# Side-chain substitutions in a minibinder against an Ahrensia Nudix hydrolase domain protein

Target, a Nudix hydrolase domain-containing protein from Ahrensia: MRKPTLKPQVAVSIAARNADNGAFLLVKRGRAPSKGKWAFAGGRVEFGETLVDAAIRELHEETGLVASNVTFFAPVEIINNDAGADYHYILCVHTGTARGTPIAGDDAADVRWVALEDFDDFDVTDSTLDFAQRIARRDQSSNCD

Starting minibinder: SREELERAAQRLLQLAFAVAVKAEDKPGNYRKALAFLRAVDNPGASNEERRRALDELAAAVRAELRRRGDEEGLREFERLYREVMRLLQ

The two are predicted to dock like this:
């Protein structure tokens, strides 16, 4: 029995917005689970690493871009206990800004700037769409005159 | 100016992160780059604190670029380092 590997793990993601036009940086997953779906950049927190540092590192590893103004937004629990696919993540979603042309890194099949109104053209996970909408609403409230 | 510093630091940090992702001491290079990023992003940090963080980062970047034999990368890093240090006086 391998029950010791059934502990929650901490991960981060980062909804990076283009500093020039407000598009979201989305990464096409290159491997399971959800291979071929689009989501925010992210990954596991490494030992000794803060959440913000992990988010900046993961964005850079996957896209080549360096995020600024990175802050925690909200947690998400991702739990799957179907046969053979045991995972439990506490995913700490962050926001940030970046600019430039991304280049897909190690585990990403593709990376694109995608305007929120264009999300329907991509196979985006439901949680990614939900958070992008929430973040866009927050940003409108903060930046309005 | 603050905007000049932020732009110069951003160019330097892009190179430092590119070095870090392939570095022999990848966690150490990332940590030092992130420490300098934080020092620049914190308006309450002194320029002395920023210079110290930059020098710790520079030691790591130089060591990695020398390990690779990347002379062009070293020249570019030194150009960016001098520009940022001038703005941190």
């Amino acid at each position: 029995m391998r029950k010791p590997t059934l502990k929650p793990q901490v991960a981060v993601s980062i909804a990076a917005r283009n500093a020039d036009n407000g598009a979201f940086l989305l990464v096409k997953r290159g491997r399971a689970p959800s291979k071929g779906k689009w989501a925010f950049a992210g990954g596991r927190v490494e030992f000794g690493e803060t959440l913000v540092d992990a988010a900046i590192r993961e964005l850079h590893e996957e896209t080549g871009l360096v995020a600024s103004n990175v802050t925690f937004f909200a947690p998400v629990e991702i739990i799957n206990n179907d046969a053979g696919a045991d995972y439990h993540y506490i995913l700490c979603v962050h926001t940030g800004t970046a600019r430039g042309t991304p280049i897909a890194g190690d585990d990403a099949a593709d990376v694109r700037w995608v305007a929120l109104e264009d999300f329907d053209d991509f196979d985006v996970t439901d949680s990614t769409l939900d958070f992008a909408q929430r973040i866009a609403r927050r940003d409108q409230s903060s930046n309005c005159d | 100016s603050r905007e000049e510093l932020e732009r110069a630091a951003q160019r330097l940090l892009q190179l430092a992160f590119a070095v870090a992702v392939k570095a022999e001491d990848k966690p150490g290079n990332y940590r030092k780059a992130l420490a300098f990023l934080r020092a620049v992003d914190n308006p309450g940090a002194s320029n002395e604190e920023r210079r110290r963080a930059l020098d710790e980062l520079a030691a790591a970047v130089r060591a990695e670029l020398r390990r690779r034999g990347d002379e062009e990368g070293l020249r570019e890093f030194e150009r960016l380092y001098r520009e940022v240090m001038r703005l941190l006086q």

The site is a target helix bearing D53, I56, R57, H60 and E61, together with neighboring loops that include V66. The binder meets it with its first two helices. All structures and outcomes here are computed, and none has been confirmed by experiment.

Each candidate is built from and compared with the current lead, initially the starting design. Substitutions always refer to the binder.

## 1. K26Y and L34K

In binder helix 2, K26 forms a salt bridge with target E61, and L34 rests against target D53 and I56. Substituting both is predicted to diminish binding, and neither change is kept. The model cannot place this candidate reliably. Tyrosine gives up a charge pair and lysine brings a charge near nonpolar I56, but their effects cannot be separated.

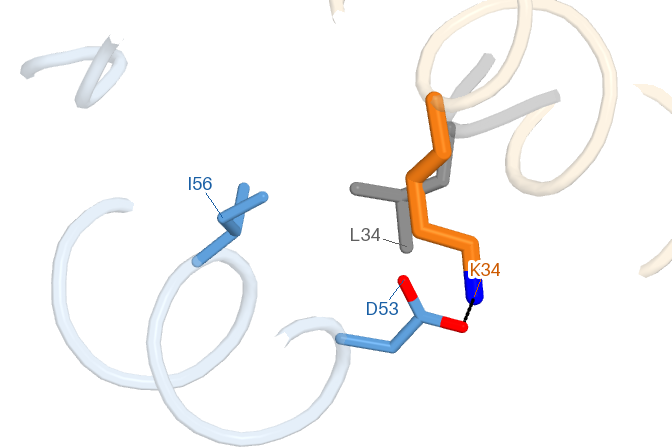
L34K near target D53 and I56, with the old side chain in gray, the new one in orange and target residues in blue. Dashes in these pictures mark polar contacts in a single prediction; the discussion ignores those that don't recur across predictions.

## 2. V21R and L34E

V21, in binder helix 1, touches target H60, while L34 contacts target D53 and I56. Predicted binding is essentially unchanged, so the current lead stays. R21 retains the H60 contact, hydrogen-bonds to the backbone of target E61 and forms a salt bridge with target D106. E34 keeps leucine's contacts but sits near acidic target residues E49 and D53, where repulsion may cancel a gain from arginine.

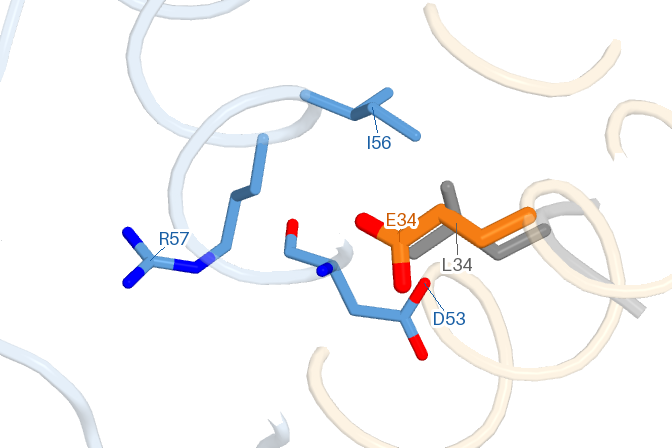
L34E with target D53, I56 and R57.

## 3. L37T

L37, in binder helix 2, lies against target I56. Threonine here makes a poorer predicted binder and is dropped. No dependable pose emerges; the shorter, more polar side chain probably covers the isoleucine less well.

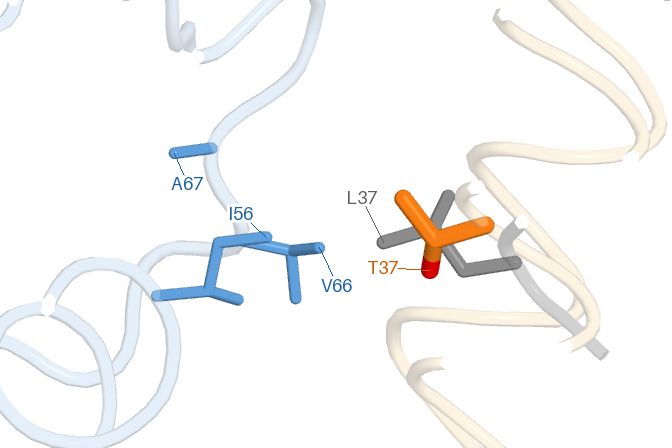
L37T with target I56, V66 and A67.

## 4. V21K and K26N

Binder V21 contacts target H60, and K26 pairs with target E61. The calculation disfavors this combination, which is set aside. Its placement on the target is uncertain. Asparagine cannot form the salt bridge and lysine at 21 may not compensate, though neither substitution is tested alone.

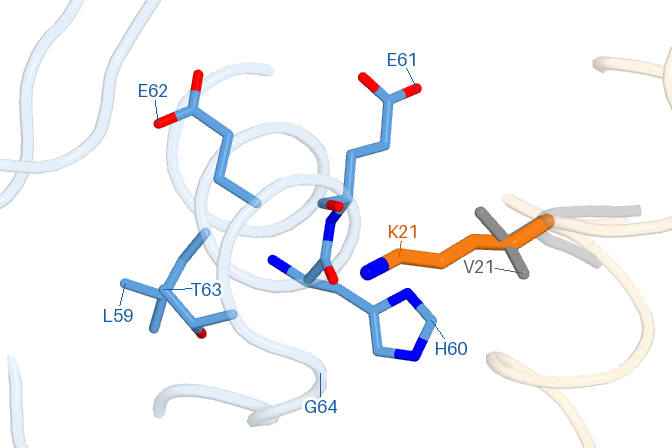
V21K, overlaid on the earlier design's pose, near target H60 and E61.

## 5. Q10V and Y30F

Q10, in binder helix 1, grazes target R99. Y30, in helix 2, lies against target R57 and H60 and hydrogen-bonds to the histidine. By the model, the candidate is less likely to bind, and both original residues stay. The complex is poorly defined. Both substitutions remove hydrogen-bonding groups near polar target residues, so either could be responsible.

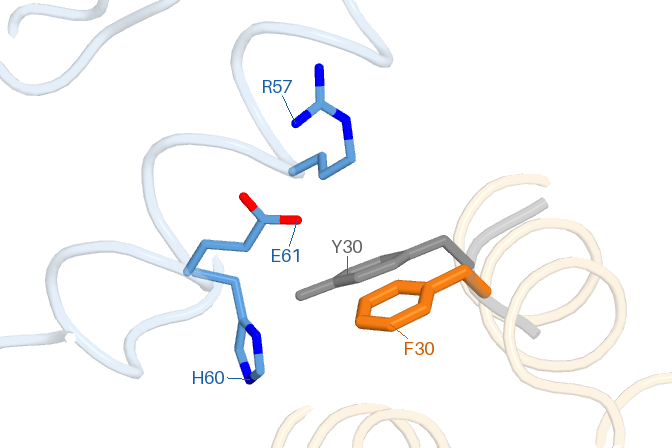
Y30F with target R57, H60 and E61.

## 6. A18L

A18, in binder helix 1, makes only marginal contact with target H60. Leucine is predicted to diminish binding and is not retained. With no reliable pose, the cause is unclear, although a branched, nonpolar side chain may fit badly beside the histidine.

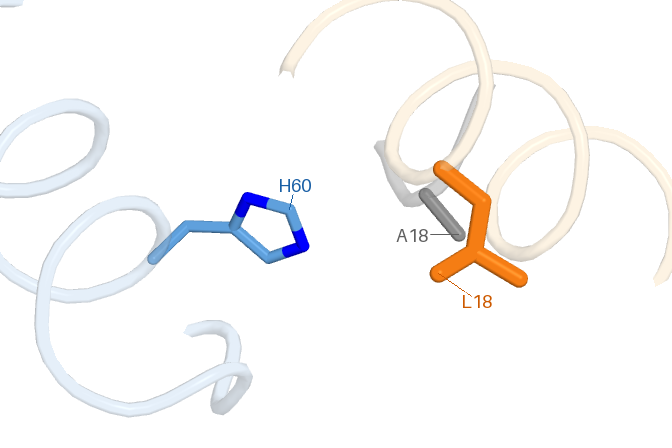
A18L beside target H60.

## 7. F17Y

F17, in binder helix 1, spans target I56, H60 and V66. The tyrosine variant is disfavored by the calculation, so phenylalanine stays. The model finds no convincing arrangement, perhaps because the added hydroxyl is costly to bury in this largely nonpolar patch.

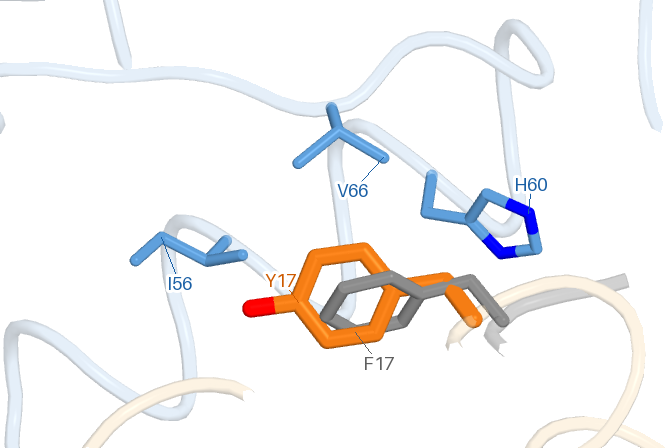
F17Y with target I56, H60 and V66.

## 8. A18Q

The methyl group of binder A18 just reaches target H60. Glutamine neither boosts nor diminishes predicted binding appreciably, and the current lead stands. Q18 also only brushes H60. A flexible, polar side chain seems tolerable where leucine is not, but it adds no useful contact.

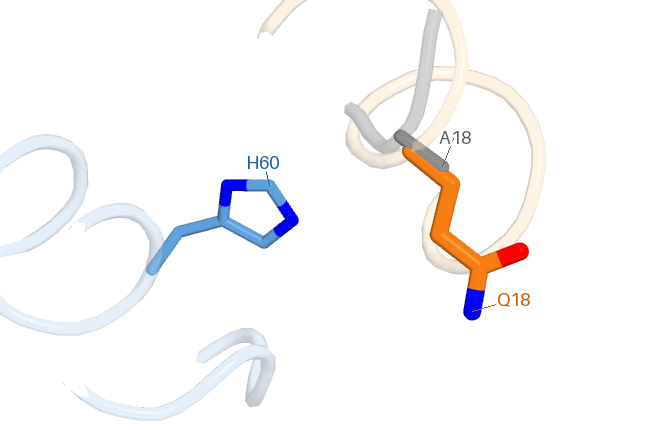
A18Q beside target H60.

## 9. Q14R and F17M

In binder helix 1, Q14 has no consistent partner on the target, whereas F17 contacts I56, H60 and V66. Together the substitutions are predicted to boost binding, and this candidate becomes the current lead.

R14 hydrogen-bonds to the backbone of target G64 and T101 and lies against V66. M17 keeps H60 and V66 but loses I56. Elsewhere, binder Q10 gains a hydrogen bond to target S68, and binder L13 meets V66. Arginine's reach and its ability to donate hydrogen bonds to loop carbonyls offer a plausible explanation, though the pair is only assessed together.

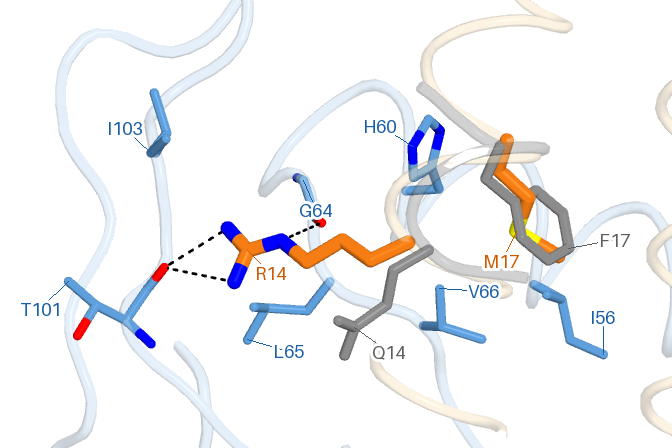
Q14R and F17M with target I56, H60, G64, V66 and T101.

## 10. R14Q and L34P

Binder R14 links to the target loops at G64, V66 and T101, and L34 covers target D53 and I56. This candidate is a far poorer predicted binder and is discarded. It has no trustworthy pose. Glutamine probably falls short of the loop backbone, while proline is likely to distort binder helix 2.

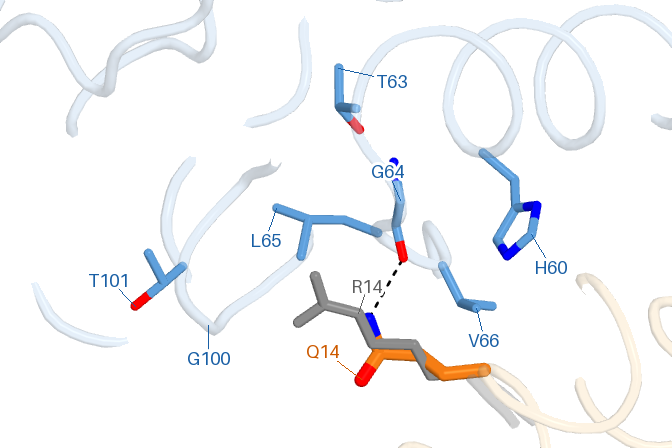
R14Q with target G64, V66 and T101.

## 11. A18E and L34F

Binder A18 skims target H60, and L34 sits on target D53 and I56. The calculation strongly disfavors the pair, leaving the current lead in place. The model cannot settle on a binding mode. A negative charge at 18 could be unwelcome near target E61, but this comparison cannot distinguish that from an effect of the larger ring at 34.

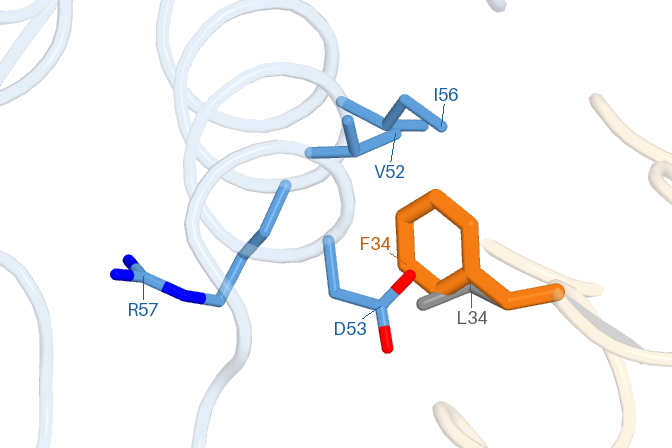
L34F, overlaid on the earlier design's pose, with target D53, I56 and R57.

## 12. R14Q and K26H

Binder R14 hydrogen-bonds to target G64 and T101, while K26 pairs with target E61. With both replaced, the design is much less likely to bind, by the model, and is not carried forward. Its position is again unresolved. Histidine is shorter than lysine and mostly uncharged, but the substitution shared with candidate 10 makes loss of R14 a leading suspect.

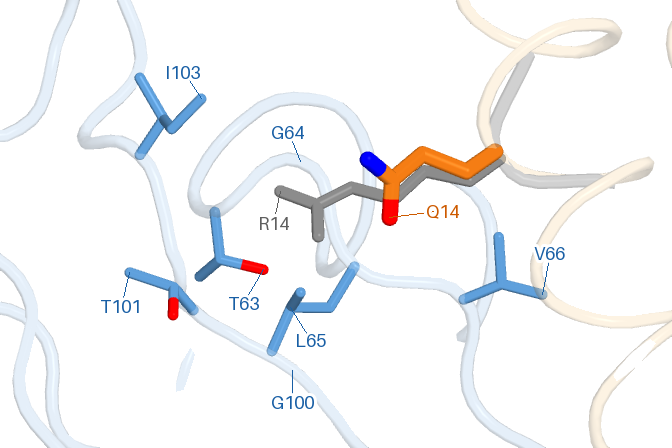
R14Q, overlaid on the earlier design's pose, with target G64, V66 and T101.

## 13. R14A and A18G

Binder R14 engages target G64, V66 and T101, and A18 lightly contacts target H60. Shortening both is predicted to diminish binding sharply, so neither change is adopted. No credible pose results. Alanine cannot make arginine's side-chain hydrogen bonds, and glycine may loosen helix 1. Candidates 10, 12 and 13 all point toward R14 mattering, although each carries a second substitution.

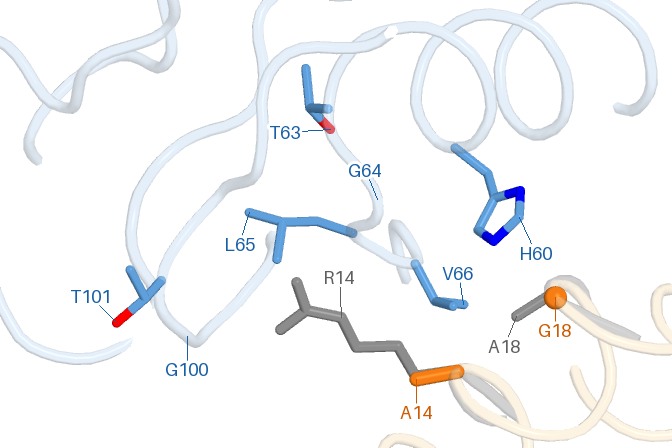
R14A and A18G, overlaid on the earlier design's pose, with target H60, G64, V66 and T101.

## 14. V21R

In the current lead, binder V21 only grazes target H60. Arginine is favored by the calculation, and the variant becomes the current lead.

R21 lies against target E61 and hydrogen-bonds to its backbone. The backbone of binder R14 gains a hydrogen bond to target H60, while binder Y30 loses its own. The long, positive side chain probably suits this acidic end of the target helix. That would fit a gain offset by L34E in candidate 2, though the backgrounds differ.

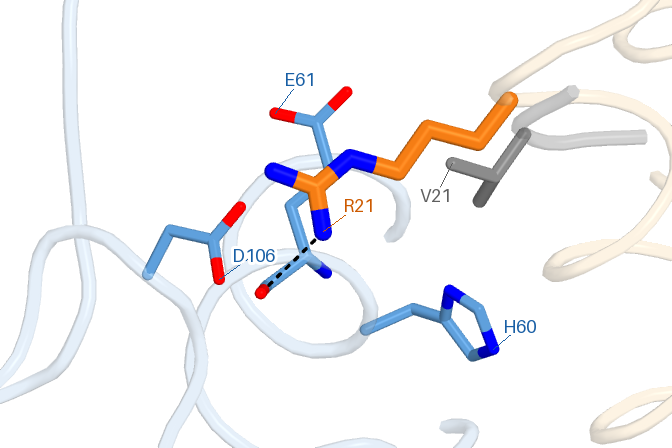
V21R with target H60, E61 and D106.

## 15. M17F and L34F

Binder M17 touches target H60 and V66, and L34 touches target D53 and I56. The doubly substituted design is a better predicted binder and takes over as the current lead.

F17, the starting residue, regains target I56 while keeping H60 and V66. F34 retains leucine's partners, and the salt bridge between binder K26 and target E61 disappears. The rings may enclose I56 more fully, but neither can be credited alone. Since F34 is accommodated here, A18E becomes the likelier problem in candidate 11.

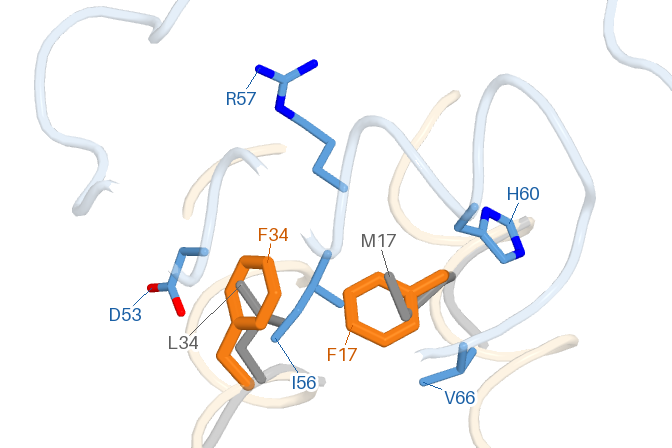
M17F and L34F with target D53, I56, H60 and V66.

## 16. F34W and L37F

In binder helix 2, F34 contacts target D53 and I56, and L37 bridges target I56 and V66. Enlarging both makes binding far less likely, by the model, and the current lead is unchanged. The candidate cannot be positioned with any certainty. One or both larger side chains may overfill the space around I56.

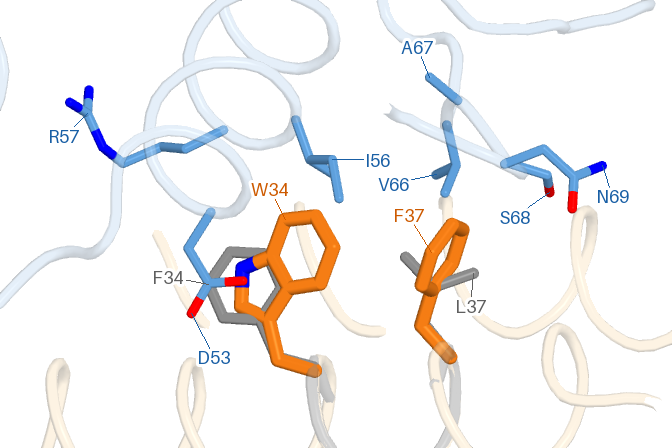
F34W and L37F, overlaid on the earlier design's pose, with target D53, I56 and V66.

## 17. L15I

L15, in binder helix 1, makes no persistent contact with the target. Isoleucine is predicted to diminish binding and is not kept. I15 also stays clear of the target, but binder Q10 loses its contact with target V66. Isoleucine's lower helix propensity might shift the helix, though the contacts do not establish a cause.

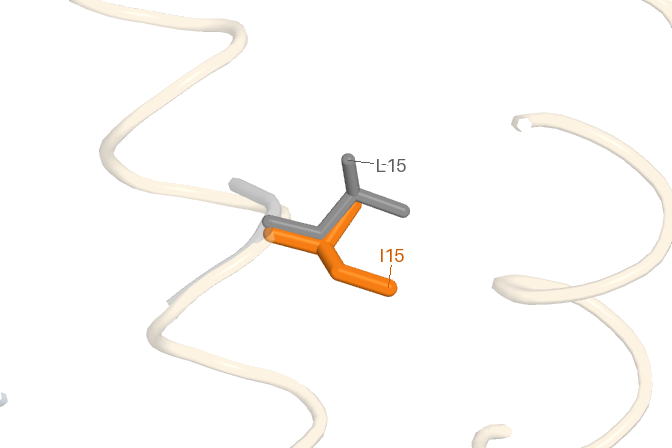
L15I, with no target residue close enough to draw.

## 18. A8R and A20G

A8 and A20, both in binder helix 1, lack stable target contacts. The calculation disfavors replacing them, so both alanines remain. Neither new residue engages the target. Binder Q10 gains a hydrogen bond to target R99 but loses contact with V66, and binder D41 loses its hydrogen bond to target S68. The effect appears indirect, possibly reflecting a helix weakened by glycine.

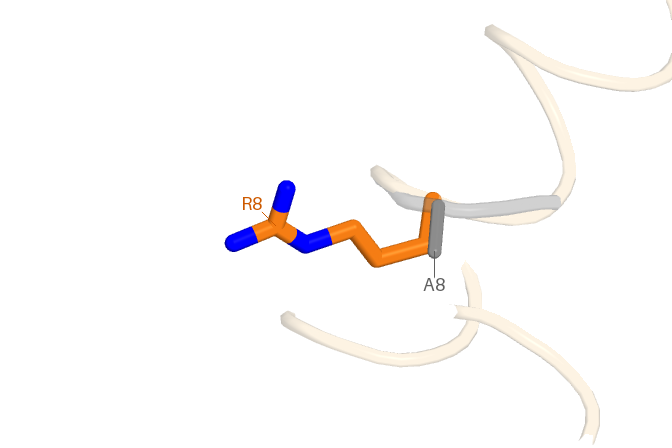
A8R, with no target residue close enough to draw.

## The resulting design

Candidate 15 is the best design overall. It differs from the start by Q14R, V21R and L34F, is a far better predicted binder, and has a confidently modelled interface.

Final sequence: SREELERAAQRLLRLAFAVARKAEDKPGNYRKAFAFLRAVDNPGASNEERRRALDELAAAVRAELRRRGDEEGLREFERLYREVMRLLQ

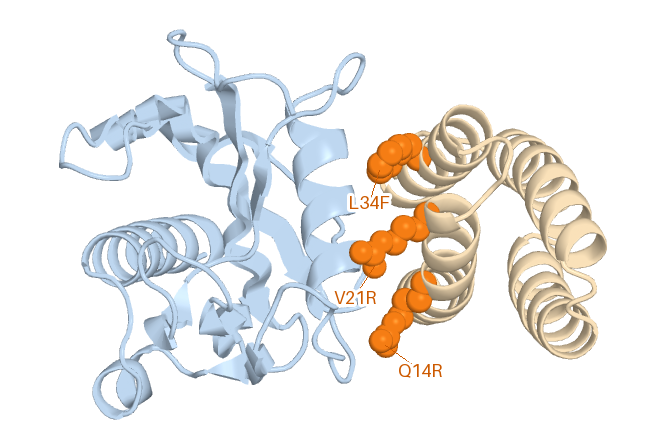
The final complex, with the target in pale blue, the binder in pale orange and side chains that differ from the start as orange spheres.

## What the predictions favor at this site

The predictions favor nonpolar coverage of target I56 and V66, supplied by binder L13, F17, F34 and L37. Phenylalanine suits 17 and 34, and leucine suits 37. Tyrosine at 17 and threonine at 37 are disfavored, as is enlarging 34 and 37 together.

Around this core, the model favors long, positive side chains at two positions: arginine at 14, reaching the backbone of target G64 and T101, and arginine at 21, against target E61. Binder R38 and R7 form salt bridges with target D53 and D20, Y30 lies against target R57, and Q10 and D41 hydrogen-bond to the target loop around S68. Most of these supporting contacts are not tested individually, and the K26 salt bridge appears dispensable in the final design.

Position 18 accepts alanine or glutamine, but leucine is disfavored. Evidence from paired substitutions also cautions against removing R14, placing acids at 18 or 34, and introducing proline or glycine into the helices. Even positions away from the target deserve care, since the conservative L15I lowers predicted binding.